A binder for this site on an S24 family peptidase from Sulfuriflexus had to satisfy several kinds of chemistry at once: strand backbone available for hydrogen bonding, hydrophobic side chains, and neighboring loops bearing both positive and negative charges. All structures and binding effects described here were predicted computationally, and none was measured.

Target sequence: MSGGCTSDVTEPFALQALGDSMEPEFEDGAIIIVDQAAPCGNGSYVVLDYQGETHFRQYVEEDGKKYMRPLNTAYETVELAEPFSVRGVVIQKYFKRKRTHYDWTTKEIAVARVTS

Starting minibinder: GFEKISLEGLLDLYEENKDDPEIIRFILATYYLQRNGGDLSEIVSFSFYKSENIEEKYEEAKKFFEEELKKRQ

Predicted structure:
Amino acid sequence: MSGGCTSDVTEPFALQALGDSMEPEFEDGAIIIVDQAAPCGNGSYVVLDYQGETHFRQYVEEDGKKYMRPLNTAYETVELAEPFSVRGVVIQKYFKRKRTHYDWTTKEIAVARVTS
Amino acid sequence: GFEKISLEGLLDLYEENKDDPEIIRFILATYYLQRNGGDLSEIVSFSFYKSENIEEKYEEAKKFFEEELKKRQ
């Protein structure tokens, strides 16, 4: 394989957040920038397929288990006990002319503990 | 959830952010994915289309967006 093929890396794309399940961090109507090539780490915000449905959640690893967690505590955290697929990682948010960057390696996003 | 952004929404974002080349590229990429995907589930499952001419496609999309913005007058 040639090392000169990096120009075909996927481009991030935009979606619009709908509803309140990822509040307070992601307001209804916020623009999220999703990168299909970005690595998914503990605490990453993701677009994720699970059991035939696509979700916008926080990906959480705790005590050897994996979860998809809505940031709004009124909604239920779900264990990813069956196969799932991360479609992309949220790397930026745009809301009311303000851009927020997300990079789990710099600790800008606190990883919340999941309790059962 | 989430939803895809309408063409009018993409045009608004383009106009608001034309001085920022990074977000302009995100807007243009979104345009191409939505052209190819059709509905929301197809867009999020669509693999990146490999293209040796991606920069030319972005310039074509920029011209399209500029022309559409002129029509809004």

The binder began with a short strand, in which Gly1 and Glu3 formed backbone hydrogen bonds with the target's Leu18 and Gln16. Its first two helices covered a patch including the target's Pro12, Ile31, Ile33 and Tyr94, and formed salt bridges with the target's Glu11 and Arg99. Each trial was made from the best design so far, which I call the working design.

The F2W variant was compared with the starting design, and its predicted binding was worse. Phe2, on the binder's strand, had rested against the target's Leu15, Val47, Thr54 and Phe56. With tryptophan there, the binder could not be placed reliably. The larger indole may have been too bulky to fit beside the paired strands.

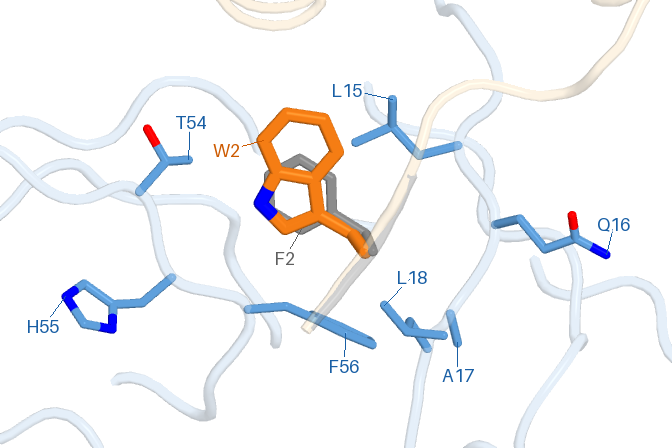
F2W near the target's Leu15, Thr54 and Phe56, with the old side chain in gray, the new one in orange and target residues in blue. The close-ups each come from a single predicted structure, whose polar contacts are dashed; the text follows the consensus of the predictions, so the two can differ.

The predicted effect of F2V on binding was strongly positive. Val2 kept the contacts with the target's Leu15 and Phe56 but no longer reached Val47 or Thr54. Meanwhile, in the binder's third helix, Leu40 gained contact with the target's Thr54, and Val44 with its Phe13 and Arg87. Valine suits a strand, and its smaller size plausibly let that helix settle onto the target. F2V became the working design.

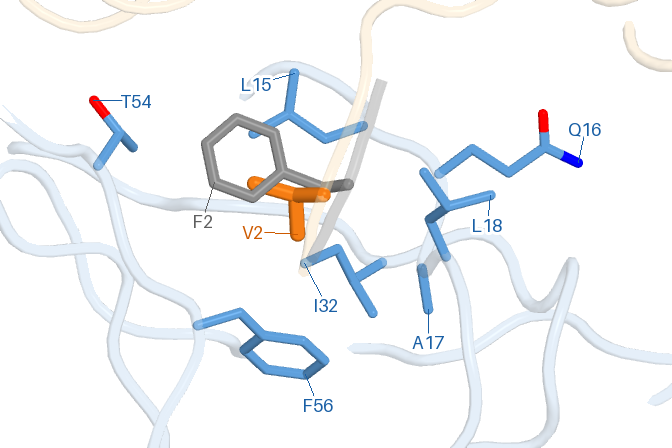
F2V beside the target's Leu15, Thr54 and Phe56.

The I5K+V44L change seemed to hurt predicted binding badly. Ile5, in the loop after the binder's strand, had lain against the target's Ala14, Leu15, Gln16 and Ile31, while Val44 had touched the target's Phe13 and Arg87. The variant had no dependable binding geometry. Putting a charged lysine on a largely hydrophobic patch was the likelier problem, although this trial did not separate the mutations.

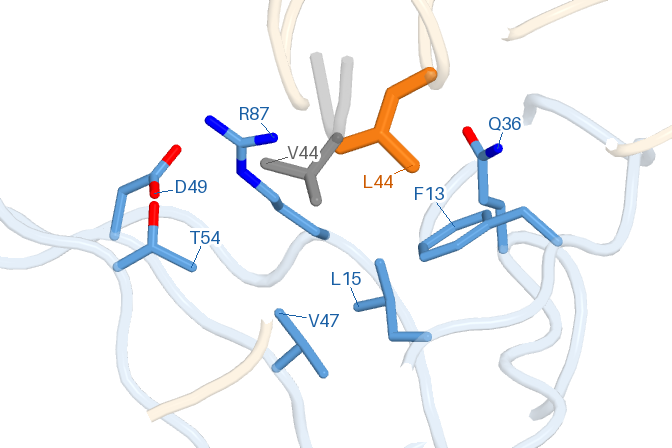
The V44L mutation, with the target's Phe13, Gln36 and Arg87.

G1L+F26W was predicted to be unfavorable for binding. The binder's Leu1 preserved the backbone hydrogen bond to the target's Leu18 and added side-chain contact with it. In the second helix, Phe26 had sat against the target's Pro12 and Ile33, whereas Trp26 touched Ile33 and Gln92. The bigger ring may have fitted less well, but either mutation could have been responsible.

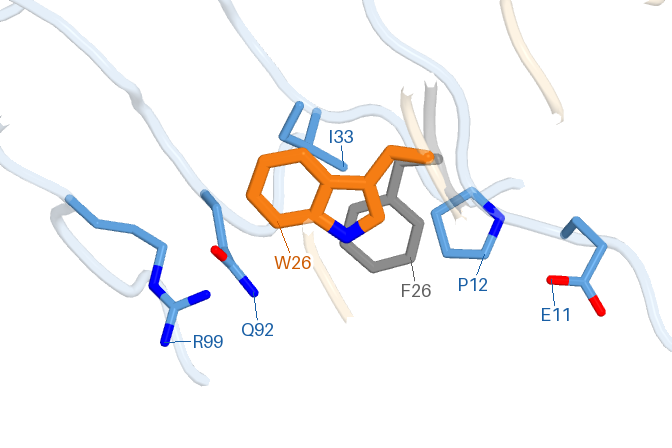
F26W among the target's Pro12, Ile33 and Gln92.

The K50E variant was judged worse than the working design in predicted binding. The binder's loop residue Lys50 had formed a salt bridge with the target's Glu11, and had both packed against the target's Val9 and hydrogen bonded to its backbone. Glu50 held no lasting contact, and the binder's Phe48 also let go of Glu11. Charge repulsion probably loosened the loop, and a new hydrogen bond from the binder's Ser41 to the target's Arg87 did not compensate.

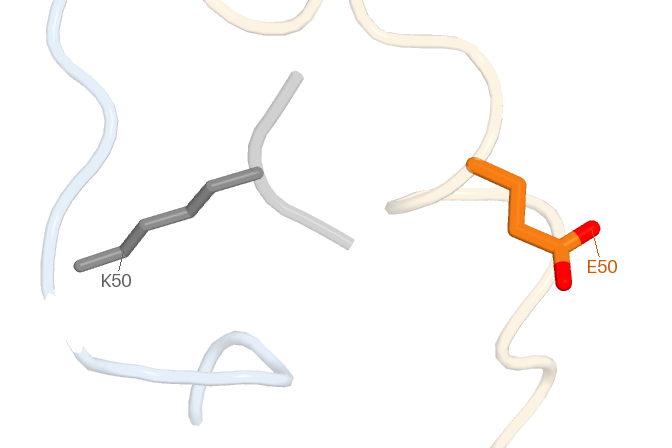
K50E, with the earlier binder superimposed on the new pose and no target residue close enough to show.

The computed effect of S47D on binding was negative. Ser47, in the same binder loop, had hydrogen bonded to the target's Gln36, but aspartate found no stable partner. The surroundings rearranged too: the binder's Ile43 replaced Val44 against the target's Phe13, and Phe48 lost its backbone bond to the target's Glu11. A carboxylate cannot donate a hydrogen bond as a hydroxyl can, and may have been unwelcome near an acidic target loop.

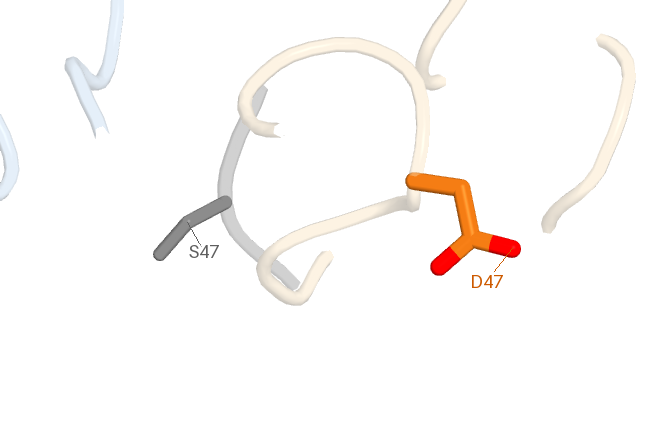
S47D, with the earlier binder overlaid on the new pose and no target residue within drawing range.

The R25L+A29K change appeared to do great harm to modelled binding. In the binder's second helix, Arg25 had formed a salt bridge with the target's Glu11, and Ala29 had only grazed Glu11 and the neighboring Pro12. No convincing arrangement of the complex emerged for the variant. Leucine removed the charge pair and lysine may have crowded a tight space, but their separate effects remained unknown.

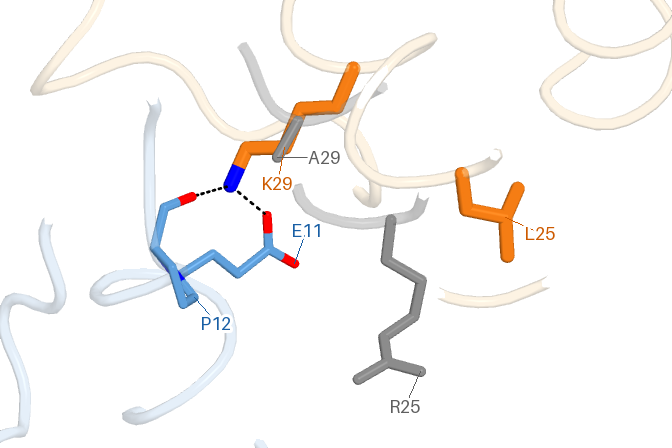
R25L+A29K facing the target's Glu11 and Pro12.

T30V was highly unfavorable for predicted binding. Thr30, also in the second helix, had hydrogen bonded to the backbone of the target's Ala14. Valine has nearly the same shape and still touched Ala14, but it lacks the hydroxyl. The binder shifted toward the target's Arg97, and lost the contacts of its Leu13, Asp20 and Glu22 with the target's Ile31, Arg99 and Gln92, respectively. That hydroxyl probably fixed the helix's position while satisfying a backbone group that would be costly to bury unpaired.

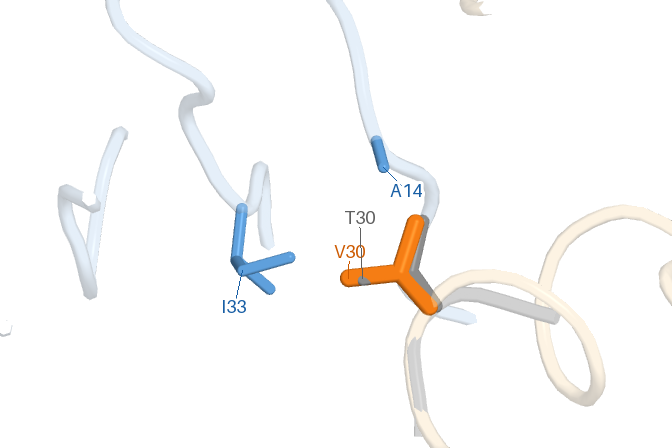
T30V near the target's Ala14 and Ile33, with the earlier binder superimposed on the new pose.

The D20L variant was predicted to bind far worse than the working design. Asp20, in the loop between the binder's first two helices, had formed a salt bridge with the target's Arg99. Leu20 leaned on the target's Arg97 instead, and the binder moved. Its Asp19 paired with Arg97, but Arg25 lost the target's Glu11 and Phe26 lost the target's Pro12. The original charge pair seemed to help orient the whole second helix.

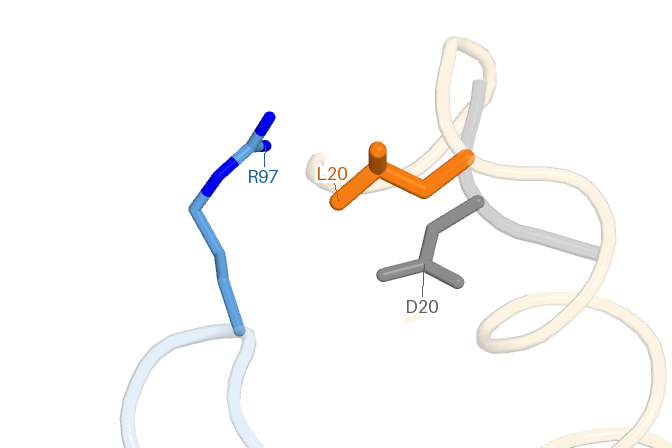
D20L beside the target's Arg97, with the earlier binder overlaid on the new pose.

The expected effect of K4R+F26M on binding was strongly negative. Binder position 4, just after the strand, only skimmed the target with either side chain. Met26 touched the target's Pro12 and Ile33 as phenylalanine had, yet the binder's Glu22, Ser47 and Phe48 lost hydrogen bonds to the target's Gln92, Gln36 and Glu11, respectively. A flexible chain may have braced the interface less well than a ring, though K4R could also have contributed.

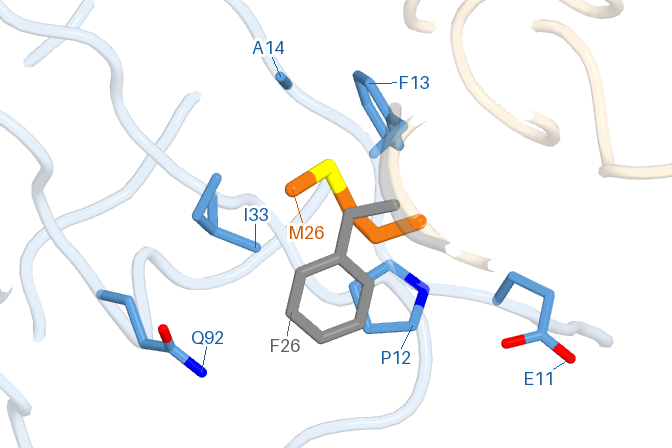
F26M with the target's Pro12, Ile33 and Gln92.

The L13A change seemed to weaken predicted binding severely. Leu13, in the binder's first helix, had covered the target's Ile31, whereas alanine merely brushed the target's Tyr94. The binder changed position, and its Arg25, Ser47 and Phe48 lost polar contacts with the target's Glu11 and Gln36. Shortening the side chain probably left a hydrophobic gap that disturbed how the helices sat.

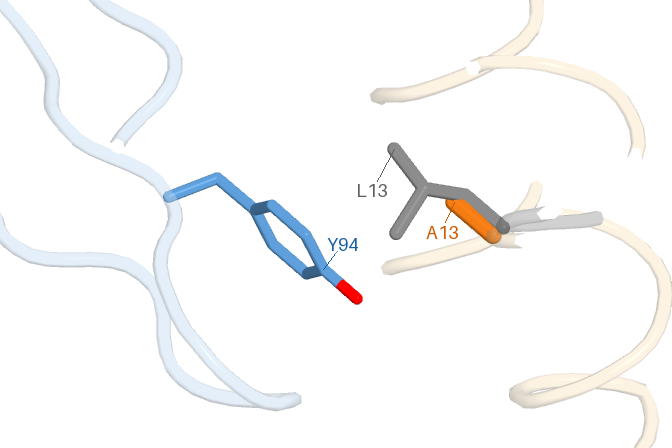
L13A near the target's Tyr94, with the earlier binder superimposed on the new pose.

F26L was very unfavorable for modelled binding. The binder's Leu26 still touched the target's Pro12 and Ile33, and even reached its Phe13. However, the same hydrogen bonds from the binder's Glu22, Ser47 and Phe48 disappeared as with K4R+F26M. This mutation stood alone, so it showed that hydrophobicity at position 26 was not enough. Together with the methionine and tryptophan variants, it suggested a preference for the size and flat shape of a phenyl ring.

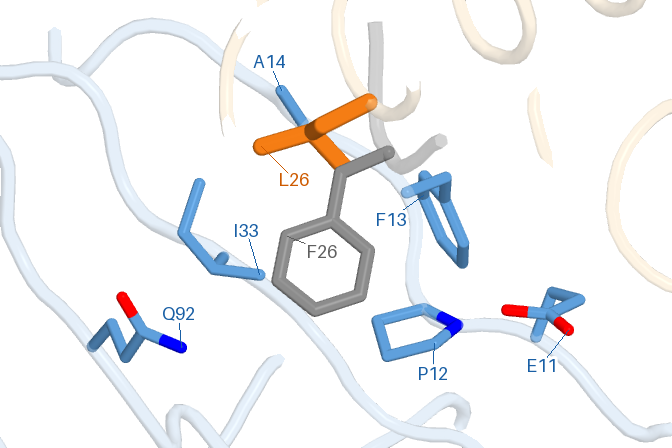
F26L among the target's Pro12, Phe13 and Ile33.

The F48Q variant was judged far worse in computed binding. The binder's loop residue Phe48 had lain against the target's Glu11 and shared a backbone hydrogen bond with it. Gln48 made no persistent contact, and the binder's Lys50 lost its backbone bond to the target's Val9. Glutamine has the same backbone groups, so the ring may have been helping to shape the loop.

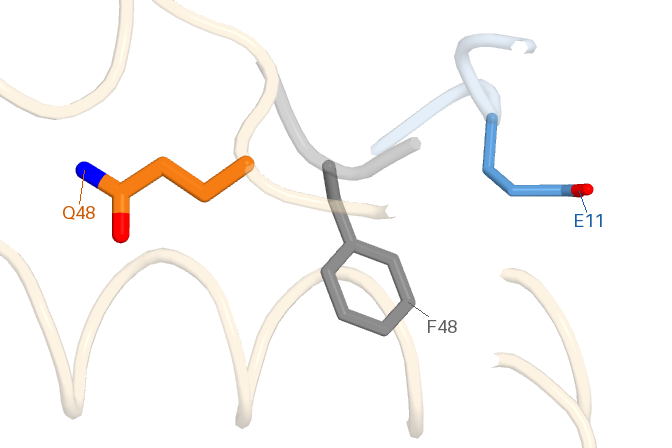
F48Q and the target's Glu11.

The predicted effect of E16N+F48Q on binding was heavily negative. Glu16, in the binder's first helix, had formed a salt bridge with the target's Arg97, which asparagine reduced to a hydrogen bond. The binder's Gln48 only grazed the target's Thr10 and Gln36, and Lys50 again lost its bond to the target's Val9. Since F48Q was already very damaging alone, this said little about E16N.

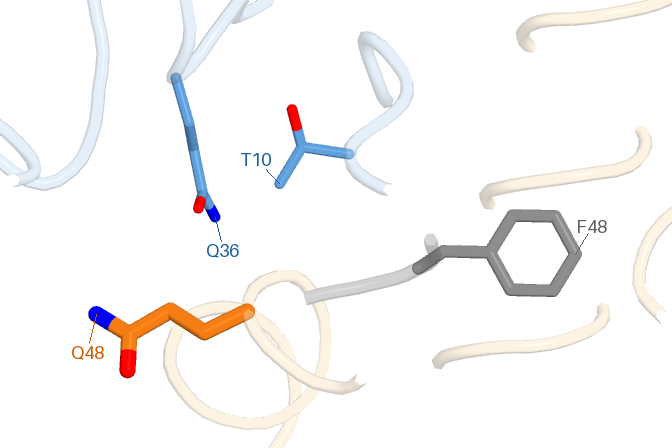
The F48Q mutation near the target's Thr10 and Gln36, with the earlier binder overlaid on the new pose.

The I23M+V44L change seemed to help predicted binding. In the binder's second helix, Ile23 had touched the target's Ile33, while the longer methionine reached its Tyr94 and Arg99. The binder's Leu44 kept valine's contacts with the target's Phe13, Gln36 and Arg87 and extended to Val47 and Thr54. The binder's Phe26 gained contact with the target's Gln92, although Glu22 lost its bond there and Leu40 left the target's Thr54. Fuller packing was a plausible explanation, with neither mutation tested alone. The result also strengthened the suspicion that I5K had spoiled the earlier pair. Both mutations entered the working design.

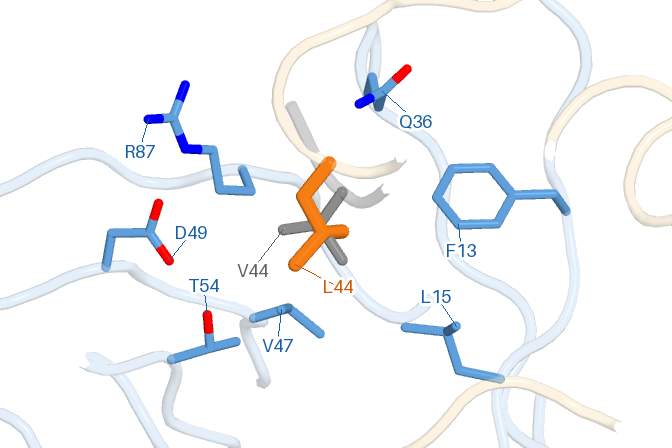
The V44L mutation beside the target's Phe13, Val47, Thr54 and Arg87.

K57F was favorable for predicted binding. Position 57 lay in the binder's fourth helix, and neither lysine nor phenylalanine there kept any steady contact with the target. The interface therefore did not explain the gain, which might have come from packing within the binder. K57F was carried forward.

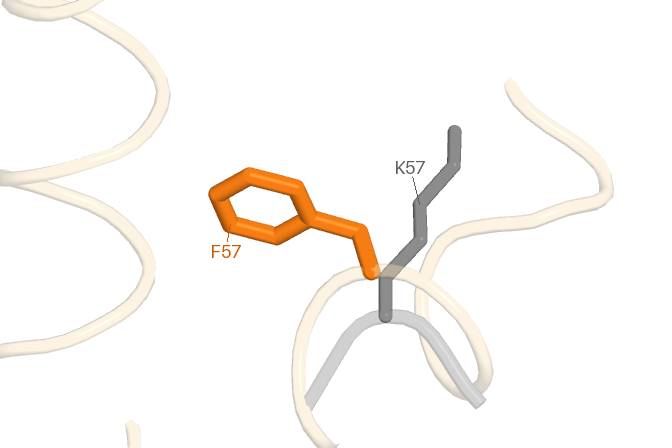
K57F, with no target residue near enough to be drawn.

The F48Y variant was judged about equivalent to the working design in predicted binding. The binder's Phe48 had been touching the target's Glu11, while Tyr48 made no consistent contact. That particular contact thus appeared dispensable. Set beside the glutamine variants, the result hinted that an aromatic ring mattered more for supporting the loop. Phe48 was retained.

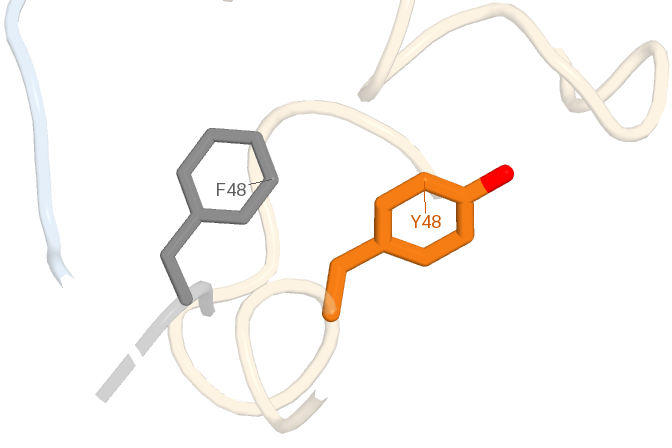
F48Y, with the earlier binder superimposed on the new pose and no target residue close enough to appear.

The modelled effect of L44K on binding was negative. The binder's Leu44 had nestled against the target's Phe13, Val47, Thr54 and Arg87, but lysine made only glancing contact with the target's Gln36. A positive charge was probably a poor match for a largely hydrophobic site bordered by arginine. A new hydrogen bond between the binder's Leu40 and the target's Arg87 did not make up the loss, and Leu44 stayed.

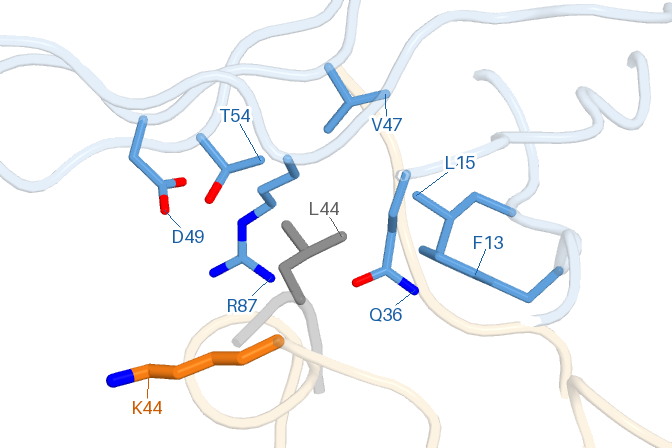
L44K with the target's Phe13, Gln36, Val47 and Arg87.

The best design overall carried F2V+I23M+V44L+K57F. It had a confidently modelled interface and was predicted to bind far better than the starting design.

Final sequence: GVEKISLEGLLDLYEENKDDPEMIRFILATYYLQRNGGDLSEILSFSFYKSENIEEFYEEAKKFFEEELKKRQ

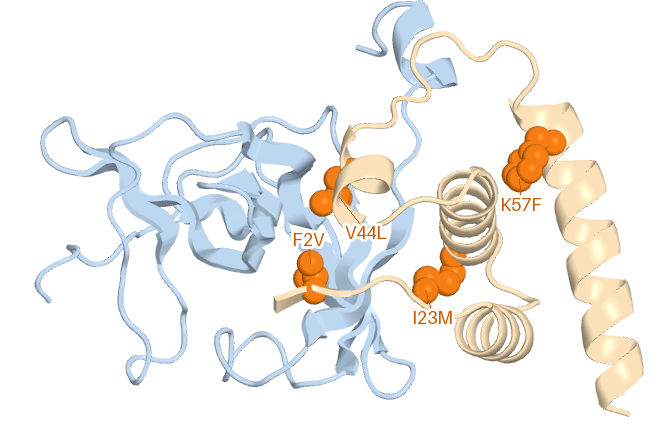
The whole final complex, with the target in pale blue, the binder in pale orange and side chains that differ from the start as orange spheres.

The predictions favored a binder that paired its first strand with the target's Gln16 and Leu18, with a compact valine at position 2. They favored hydrophobic side chains elsewhere in the binder: Ile5 and Leu13 over the target's Ile31, Phe26 against its Pro12 and Ile33, and Leu44 by its Phe13 and Val47. Met23, reaching the target's Tyr94, was supported only in combination with Leu44. Binder position 48 did best with an aromatic ring, and Phe57 helped without steadily touching the target.

The favored polar groups were the binder's Thr30 hydroxyl on the backbone of the target's Ala14, Asp20 opposite the target's Arg99 and, less certainly, Arg25 opposite the target's Glu11. The predictions argued against large rings at binder position 2, lysine at 44 and probably at 5, acids at 47 and 50, a shortened side chain at 13, an aliphatic one at 26, and hydrophobic replacements for Asp20 or Thr30.